Greasy side chains and charged ones lie side by side at this site. Leucines, alanines and a tryptophan offer surface to bury, but arginines run among them and acidic residues line one helix. A binder has to cover the nonpolar surface without stranding the charges around it.

The target is a bacteriophage T5 Orf172 DNA-binding domain-containing protein from Dokdonella, possibly just one domain of it, and the binder is a 66-residue minibinder. All structures and all changes in binding described here come from computation, not experiment.

Target sequence: MDNAIATGDPGPPLQLSRGRAFVYVLPVRDDTLFKIGFARDPLQRWRSLHPRCLRYFDFRAGALVETARVAQARALERTLLQRFAAYTAFAPLAAASEAGGEREWFRGVLDEAADAAAALAASQDFTLSRPIGTWLRSQLDARCDALFGWSARLLEAIDVARVYDTSGSERRRLEHALRDTLDACREVGLDIEARLPAAVVRWWDAGESSSER

Starting binder: MTENEERVEELFGKMVQGFLSPEGRRELMRILRTDPLGADAFIDSLAFFLFDYELANGLISEEDAR

Structure prediction before any mutation:
Amino acid sequence: MDNAIATGDPGPPLQLSRGRAFVYVLPVRDDTLFKIGFARDPLQRWRSLHPRCLRYFDFRAGALVETARVAQARALERTLLQRFAAYTAFAPLAAASEAGGEREWFRGVLDEAADAAAALAASQDFTLSRPIGTWLRSQLDARCDALFGWSARLLEAIDVARVYDTSGSERRRLEHALRDTLDACREVGLDIEARLPAAVVRWWDAGESSSER
Amino acid sequence: MTENEERVEELFGKMVQGFLSPEGRRELMRILRTDPLGADAFIDSLAFFLFDYELANGLISEEDAR
């Protein structure tokens, strides 16, 4: 994962990040260990830190600071790394090879580090998300193009399987994946119907009337 | 992490692959209706799932984050 290539138009300019950047205080779940770091795209960075990042990191704690310019985020990161240098810890084994710099992992002072990040954000009028999960949940609106694309591709695969899958098992698997995911999104209150392809919405509505088989 | 949060993350994985059992589906929907922490775990899982989809399909750049 060593390349930085723009490969598409992910929608709003926010994803193109014309200087926008982030500093994170990211705790390890059920541990006193945490990382302070920099990212232009936190989701991409956190995925790169650990293959099971949702289970490894604790997004119900920590802090994320958004800055308008990369230099601001780098300065904020340096300030935090220097302030907490006495509390450095070894990088976790599973993440170490690509996790970035030595001395970016810390132990035992999570609340103090998150408080410092919040105070610095307030003093410079940067946007703070604390805990980190607040920001993560806000990203669903930015990801609507992905939901649209995923659902369209799944429906296309269902249609292909209807013709070529003689057993029907692959078609049913795909139908379950699509229907259960859309139903669950509705259950948590996400207003997704306006963001889905019309064909997917029609498919979803049609199966809803027959879901009692 | 609560039991419901862990359960939602497990069921989410089965769901998106089409392997969610009828019992798992009922359990997932119950948690999503009744437990705000479970609902948040679902939303977090969805955000990363959609990010992974975007990356795999070239909808976002693979910036070097090192």
């Amino acid at each position: 994962m060593d390349n930085a290539i723009a490969t598409g138009d992910p929608g709003p300019p926010l994803q193109l990040s014309r200087g926008r950047a982030f500093v994170y205080v990211l705790p390890v779940r059920d541990d006193t260990l945490f990382k302070i770091g920099f990212a232009r795209d936190p989701l991409q960075r956190w995925r790169s830190l650990h293959p099971r990042c949702l289970r490894y990191f604790d997004f119900r704690a920590g802090a994320l600071v958004e800055t308008a310019r990369v230099a601001q985020a780098r300065a904020l990161e340096r300030t935090l790394l220097q302030r907490f240098a006495a509390y450095t810890a070894f990088a976790p084994l599973a993440a170490a090879s690509e996790a970035g710099g030595e001395r970016e992992w810390f132990r035992g002072v999570l609340d103090e580090a998150a408080d410092a990040a919040a105070a610095l954000a307030a003093s410079q009028d940067f946007t703070l998300s604390r805990p980190i999960g607040t920001w993560l949940r806000s990203q669903l609106d930015a990801r609507c193009d992905a939901l649209f694309g995923w659902s369209a591709r799944l429906l296309e695969a269902i249609d292909v399987a209807r013709v070529y899958d003689t057993s029907g098992s692959e078609r049913r698997r795909l139908e379950h994946a699509l229907r259960d995911t859309l139903d669950a999104c509705r259950e948590v209150g996400l207003d997704i119907e306006a963001r889905l392809p019309a064909a997917v919405v029609r498919w979803w509505d049609a199966g809803e009337s027959s879901s009692e088989r | 992490m609560t039991e419901n949060e862990e359960r939602v993350e497990e069921l989410f994985g089965k769901m998106v692959q089409g392997f969610l059992s009828p019992e798992g589906r009922r359990e997932l929907m119950r948690i999503l209706r009744t437990d705000p922490l479970g609902a948040d775990a679902f939303i977090d899982s969805l955000a990363f799932f959609l990010f992974d989809y975007e990356l795999a399909n070239g909808l976002i750049s693979e910036e070097d984050a090192r």

In the starting model, the binder's third helix supplies most of the interface, reaching from target L43 and L54 across L136 and L140 to W150. Its second helix lies against target D183, A184, E187 and V188. Every substitution below is in the binder, and each variant is built on and compared with the running best, initially the starting design.

G58F leaves predicted binding essentially unchanged. Neither glycine nor phenylalanine at this loop position keeps a steady contact with the target, so the added ring has no evident partner.

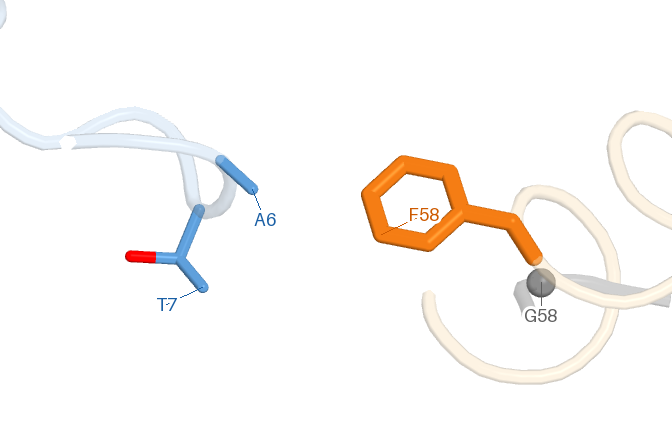
G58F near target A6 and T7, with the old side chain in gray, the new one in orange and target residues in blue. Only one of the repeated predictions is pictured each time, with dashes for its possible hydrogen bonds; only those that persist from model to model count as bonds in the text.

L32I/L55Y ranks level with the running best. In the second helix, isoleucine covers the same target residues as leucine did: A184, E187 and V188. Tyrosine at binder position 55 only grazes target Q44, where leucine had no lasting contact. The pair seems to bury little new surface and is not kept.

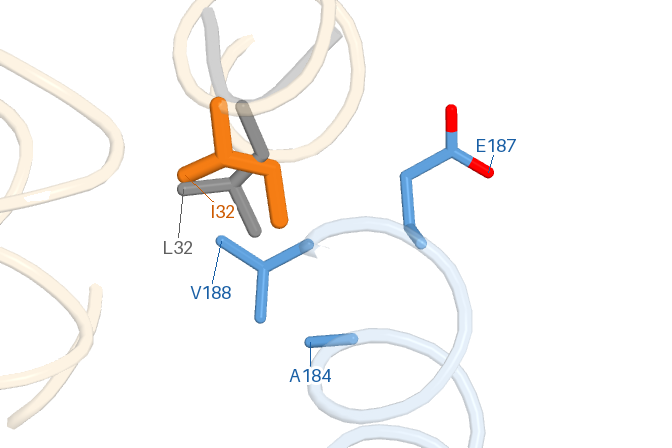
L32I beside target A184, E187 and V188.

F48L is computed to be neutral. The phenylalanine, in the third helix, touches target L43, C53, L54, F59 and L136, whereas the smaller leucine keeps L54 and leans on R47. The contacts do not explain why giving up so much costs so little, and F48 stays.

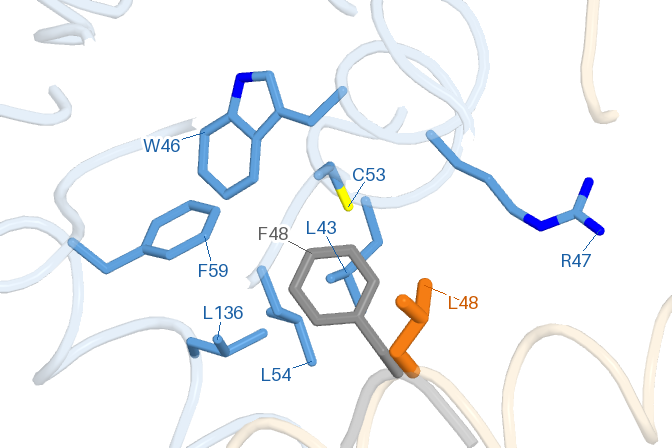
F48L among target L43, R47, C53, L54, F59 and L136.

M29I also brings no predicted change. Methionine stretches from the second helix across target D183, A184 and E187, while the shorter, branched isoleucine reaches only E187. The extra reach over this largely acidic surface may be worth little.

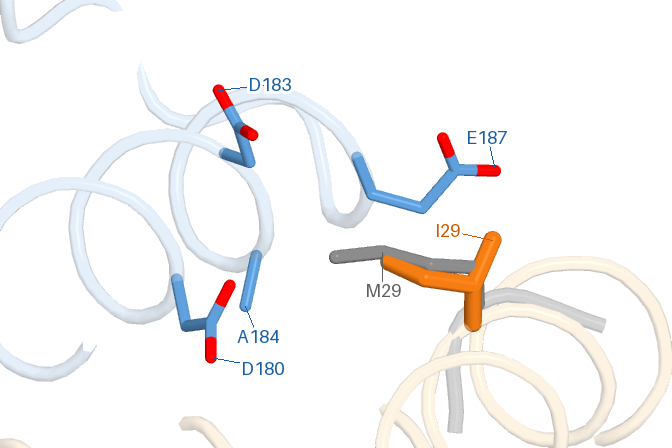
M29I facing target D180, D183, A184 and E187.

Q17R/S45M/A47D is predicted to stabilize the complex. Binder position 17 hydrogen-bonds to target R173 through the backbone both before and after. In the third helix, methionine settles against target L54, which serine only brushed. Aspartate replaces an alanine that scarcely reached target L136 and L140, and it contacts Q139 and L140 while forming a salt bridge with R143.

Added nonpolar contact and a new charge pair are both plausible sources of the gain, though their shares cannot be separated. All three substitutions enter the running best.

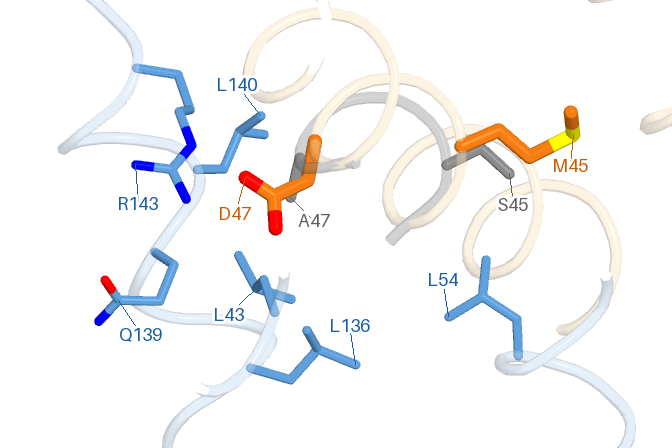
A47D and S45M with target L54, L136, Q139, L140 and R143.

L50V/E54G/A65E ranks about the same as this new running best. Valine in the third helix retains target L147 but loses leucine's contacts with R143 and A146. Glycine removes the salt bridge from binder E54 to target R143, and glutamate in the binder's tail loses alanine's contact with target Q44. The binder also shifts its pose, so this tie is weak evidence that those contacts are dispensable. The variant is set aside.

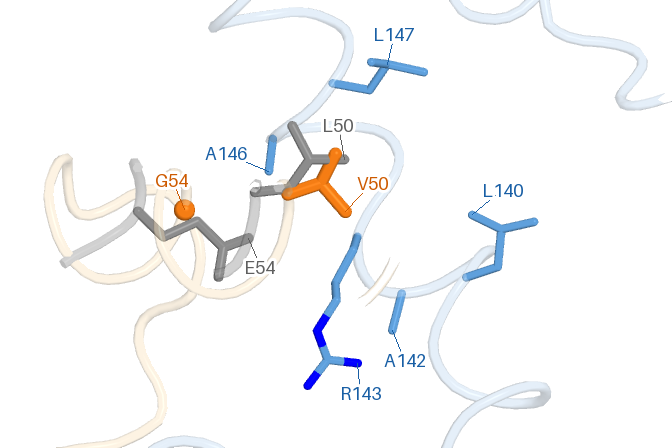
L50V and E54G near target R143, A146 and L147.

With D44Y comes a predicted gain. The aspartate formed salt bridges with target R60 and R137 in the starting model, but in the running best it merely rests against L54. Tyrosine extends from the third helix over target L54, F59, G133 and L136. A broad ring probably suits this nonpolar patch better than a small carboxylate, which is costly to strip of water. Because the substitution is made alone, it earns the credit, and Y44 is carried forward.

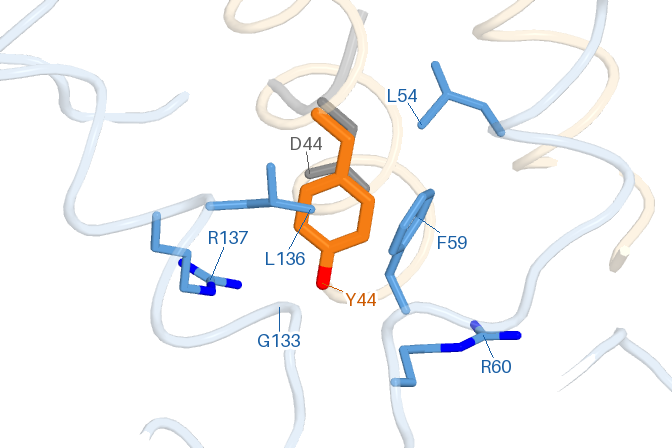
D44Y amid target L54, F59, R60, G133, L136 and R137.

L20Q/N57S/L59M is a far poorer predicted binder. All three positions lie in loops: binder L20 sat against target D180, N57 hydrogen-bonded to target R153, and L59 had no steady partner. The variant cannot be placed reliably on the target, so there are no new contacts to interpret. Losing either interaction, or disturbing the binder's own fold, could be responsible.

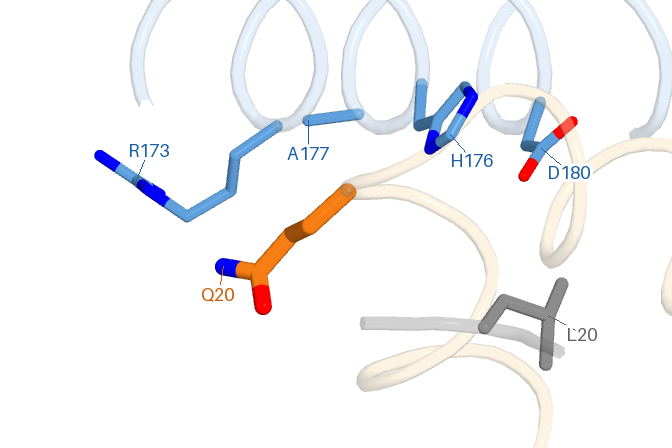
L20Q near target R173, H176, A177 and D180, with the variant overlaid on the earlier design's pose.

D52Q/I60N is computed to be unfavorable. Glutamine in the third helix still touches target R47 but cannot form the aspartate's salt bridge. Binder position 60, in the tail, stays clear of the target either way. The lost charge pair is the likelier cause, although an effect of I60N on the binder itself is not excluded.

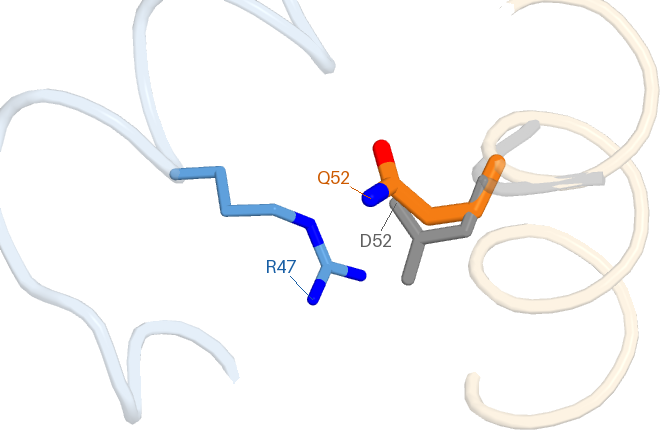
D52Q next to target R47.

F19E/Y44E/S61D ranks worse. Binder loop residue 19 loses its contact with target R173, and tail residue 61 no longer skims target Q44. Glutamate at binder position 44 keeps only L136 of the target patch that tyrosine covered. That fits the preference for a ring suggested by D44Y, though the other substitutions may share the blame.

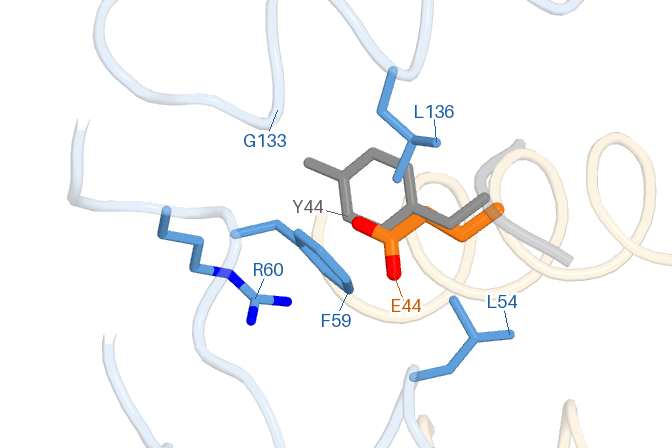
Y44E against target L54, F59, R60, G133 and L136.

E9H/D47P/F48I makes no appreciable difference to predicted binding. Histidine in the first helix trades glutamate's salt bridges with target R52 and R55 for contact with L54 and R55. Proline keeps the aspartate's contacts with target L136 and L140 and adds Q139. Isoleucine, like leucine before it at binder position 48, touches just target R47 and L54. Gains and losses may cancel here, and the running best stands.

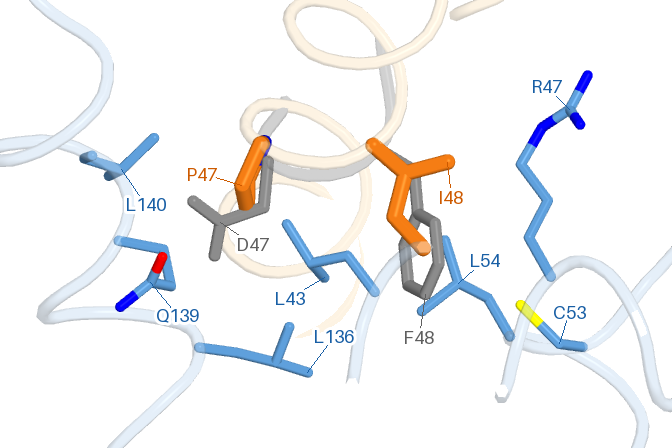
F48I and D47P with target L43, R47, L54, L136, Q139 and L140.

F51I/E54G produces a large predicted loss. Isoleucine in the third helix meets the same target residues as phenylalanine did, L43, Q44 and R143, while glycine again removes a salt bridge to R143. Binder I43 and L46 also lose touch with target L140. E54G was tolerated earlier, but with different companions and a shifted pose, so neither substitution can be blamed alone. Together they may loosen how the helix sits, since glycine and branched isoleucine favor helices less than glutamate does.

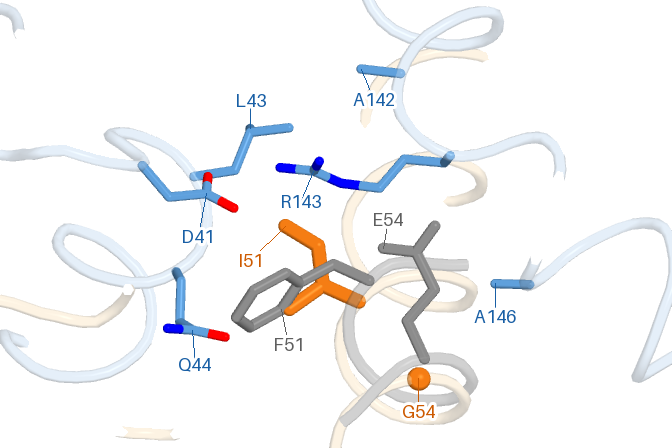
F51I and E54G near target D41, L43, Q44, R143 and A146.

Y44R/E63Q is predicted to destabilize the complex. Arginine keeps target F59 and L136 but loses L54 and G133, and it brings a positive charge close to target R29. In the tail, glutamine gives up only a glancing contact with target Q44. Reduced coverage and repulsion at binder position 44 are the likely causes, and designs with either charge there have now ranked below those with tyrosine.

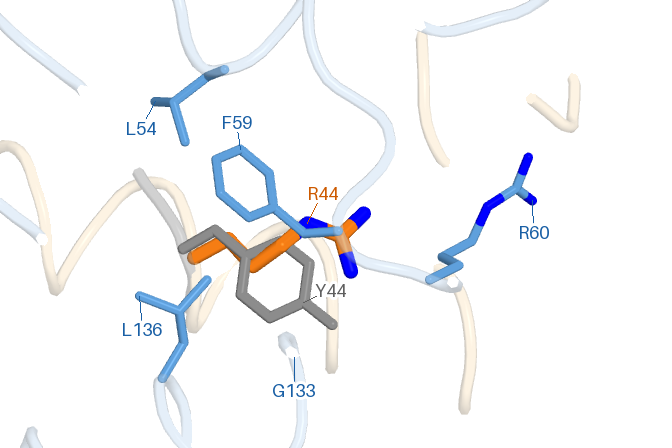
Y44R beside target L54, F59, R60, G133 and L136.

R17H neither raises nor lowers the ranking. The hydrogen bond from this first-helix position to target R173 survives, as expected for an interaction made through the backbone. Glutamine, arginine and histidine all support it, which suggests that Q17R contributed little to the earlier gain.

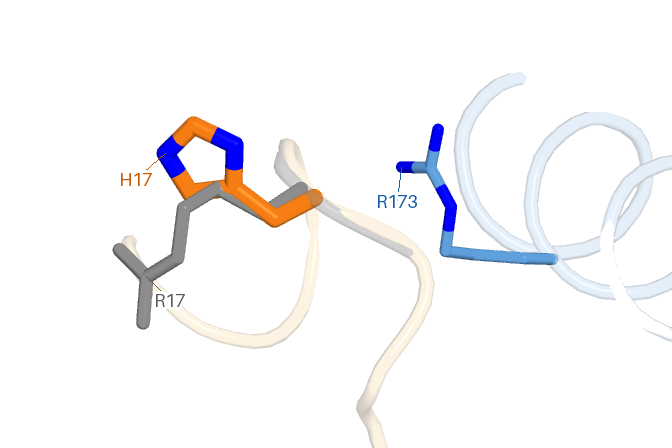
R17H alongside target R173.

F51Q is a poorer predicted binder. Glutamine keeps target L43 and adds a hydrogen bond to D41, but it loses the ring's contacts with Q44 and R143. A neutral hydrogen bond, which must compete with water, apparently does not repay the lost surface.

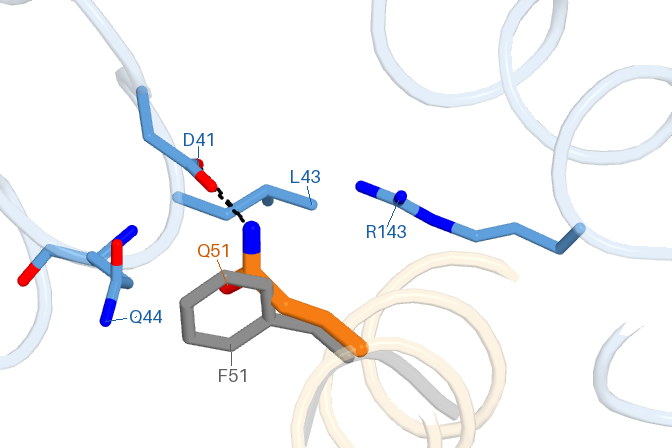
F51Q among target D41, L43, Q44 and R143.

For M1Q/L59V, the prediction hardly moves. Glutamine at the binder's N terminus keeps target R29 and lets go of R55, while binder position 59 remains without a steady contact. Both positions look peripheral, and neither change is kept.

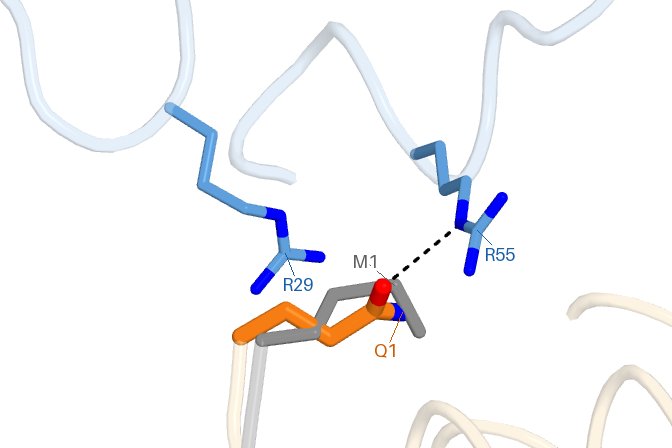
M1Q near target R29 and R55.

L37P/F51E is computed to be favorable. Proline touches target R60 as leucine did, and it sits at the start of the third helix, where its rigid ring is usually well tolerated. Nearby, binder D40 gains a salt bridge to target R60 as binder E5 loses one. Glutamate at position 51 keeps target L43 and forms a salt bridge with R143, despite approaching the like charge of D41. Binder D47 pairs with R143 as well.

Glutamine is similar in size to glutamate and fared worse, so the charge may be what compensates for losing the ring. L37P is not tested alone, however, and could account for some or all of the gain. Both substitutions join the running best.

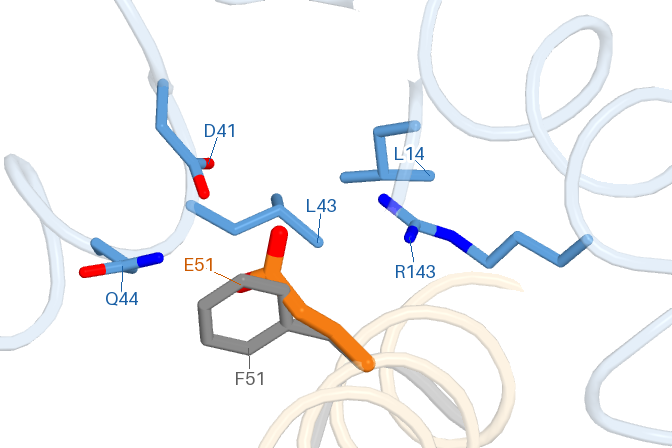
F51E with target L14, D41, L43, Q44 and R143.

F19V ranks on a par with the running best and is not adopted. Valine touches target R173 just as phenylalanine does, so this loop contact does not appear to need an aromatic ring.

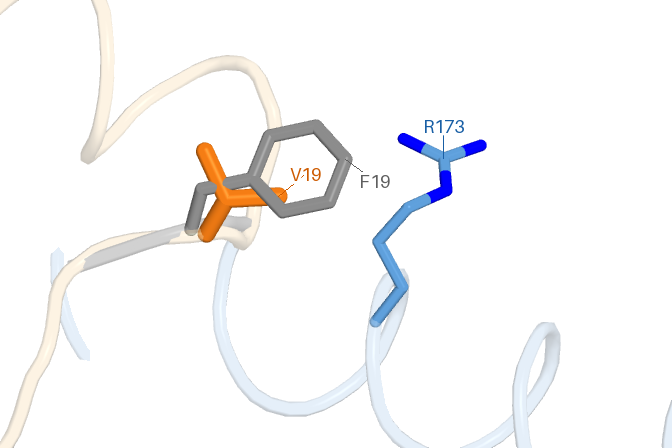
F19V against target R173.

The best design overall is therefore Q17R/L37P/D44Y/S45M/A47D/F51E. It ranks far better than the start, and its interface is predicted with confidence.

Final binder: MTENEERVEELFGKMVRGFLSPEGRRELMRILRTDPPGADAFIYMLDFFLEDYELANGLISEEDAR

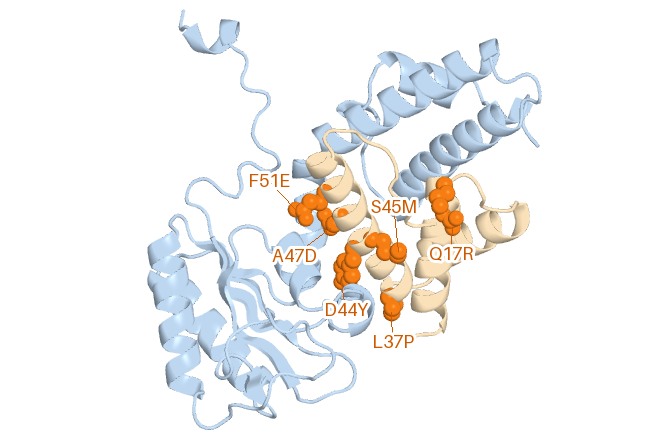
The whole final complex, with the target in pale blue, the binder in pale orange and side chains that differ from the start as orange spheres.

The predictions favor a binder whose third helix combines nonpolar cover with well-placed acids. The clearest preference is for tyrosine at binder position 44, over target L54, F59, G133 and L136, with M45 beside it on L54. Binder D47, E51 and E54 gather around target R143, and D52 pairs with target R47, although none of these acids is tested alone. Binder I43, L46, F49, L50 and Y53 continue the cover from target L140 to W150, while R25 and R33 in the second helix answer target D180, D183 and E187.

The models tolerate smaller nonpolar residues at binder positions 19, 29 and 48, and several side chains at 17. They disfavor charge at 44 and glutamine at 51, and they argue for caution in neutralizing D52, combining F51I with E54G, or altering loop residues L20, N57 and L59 together.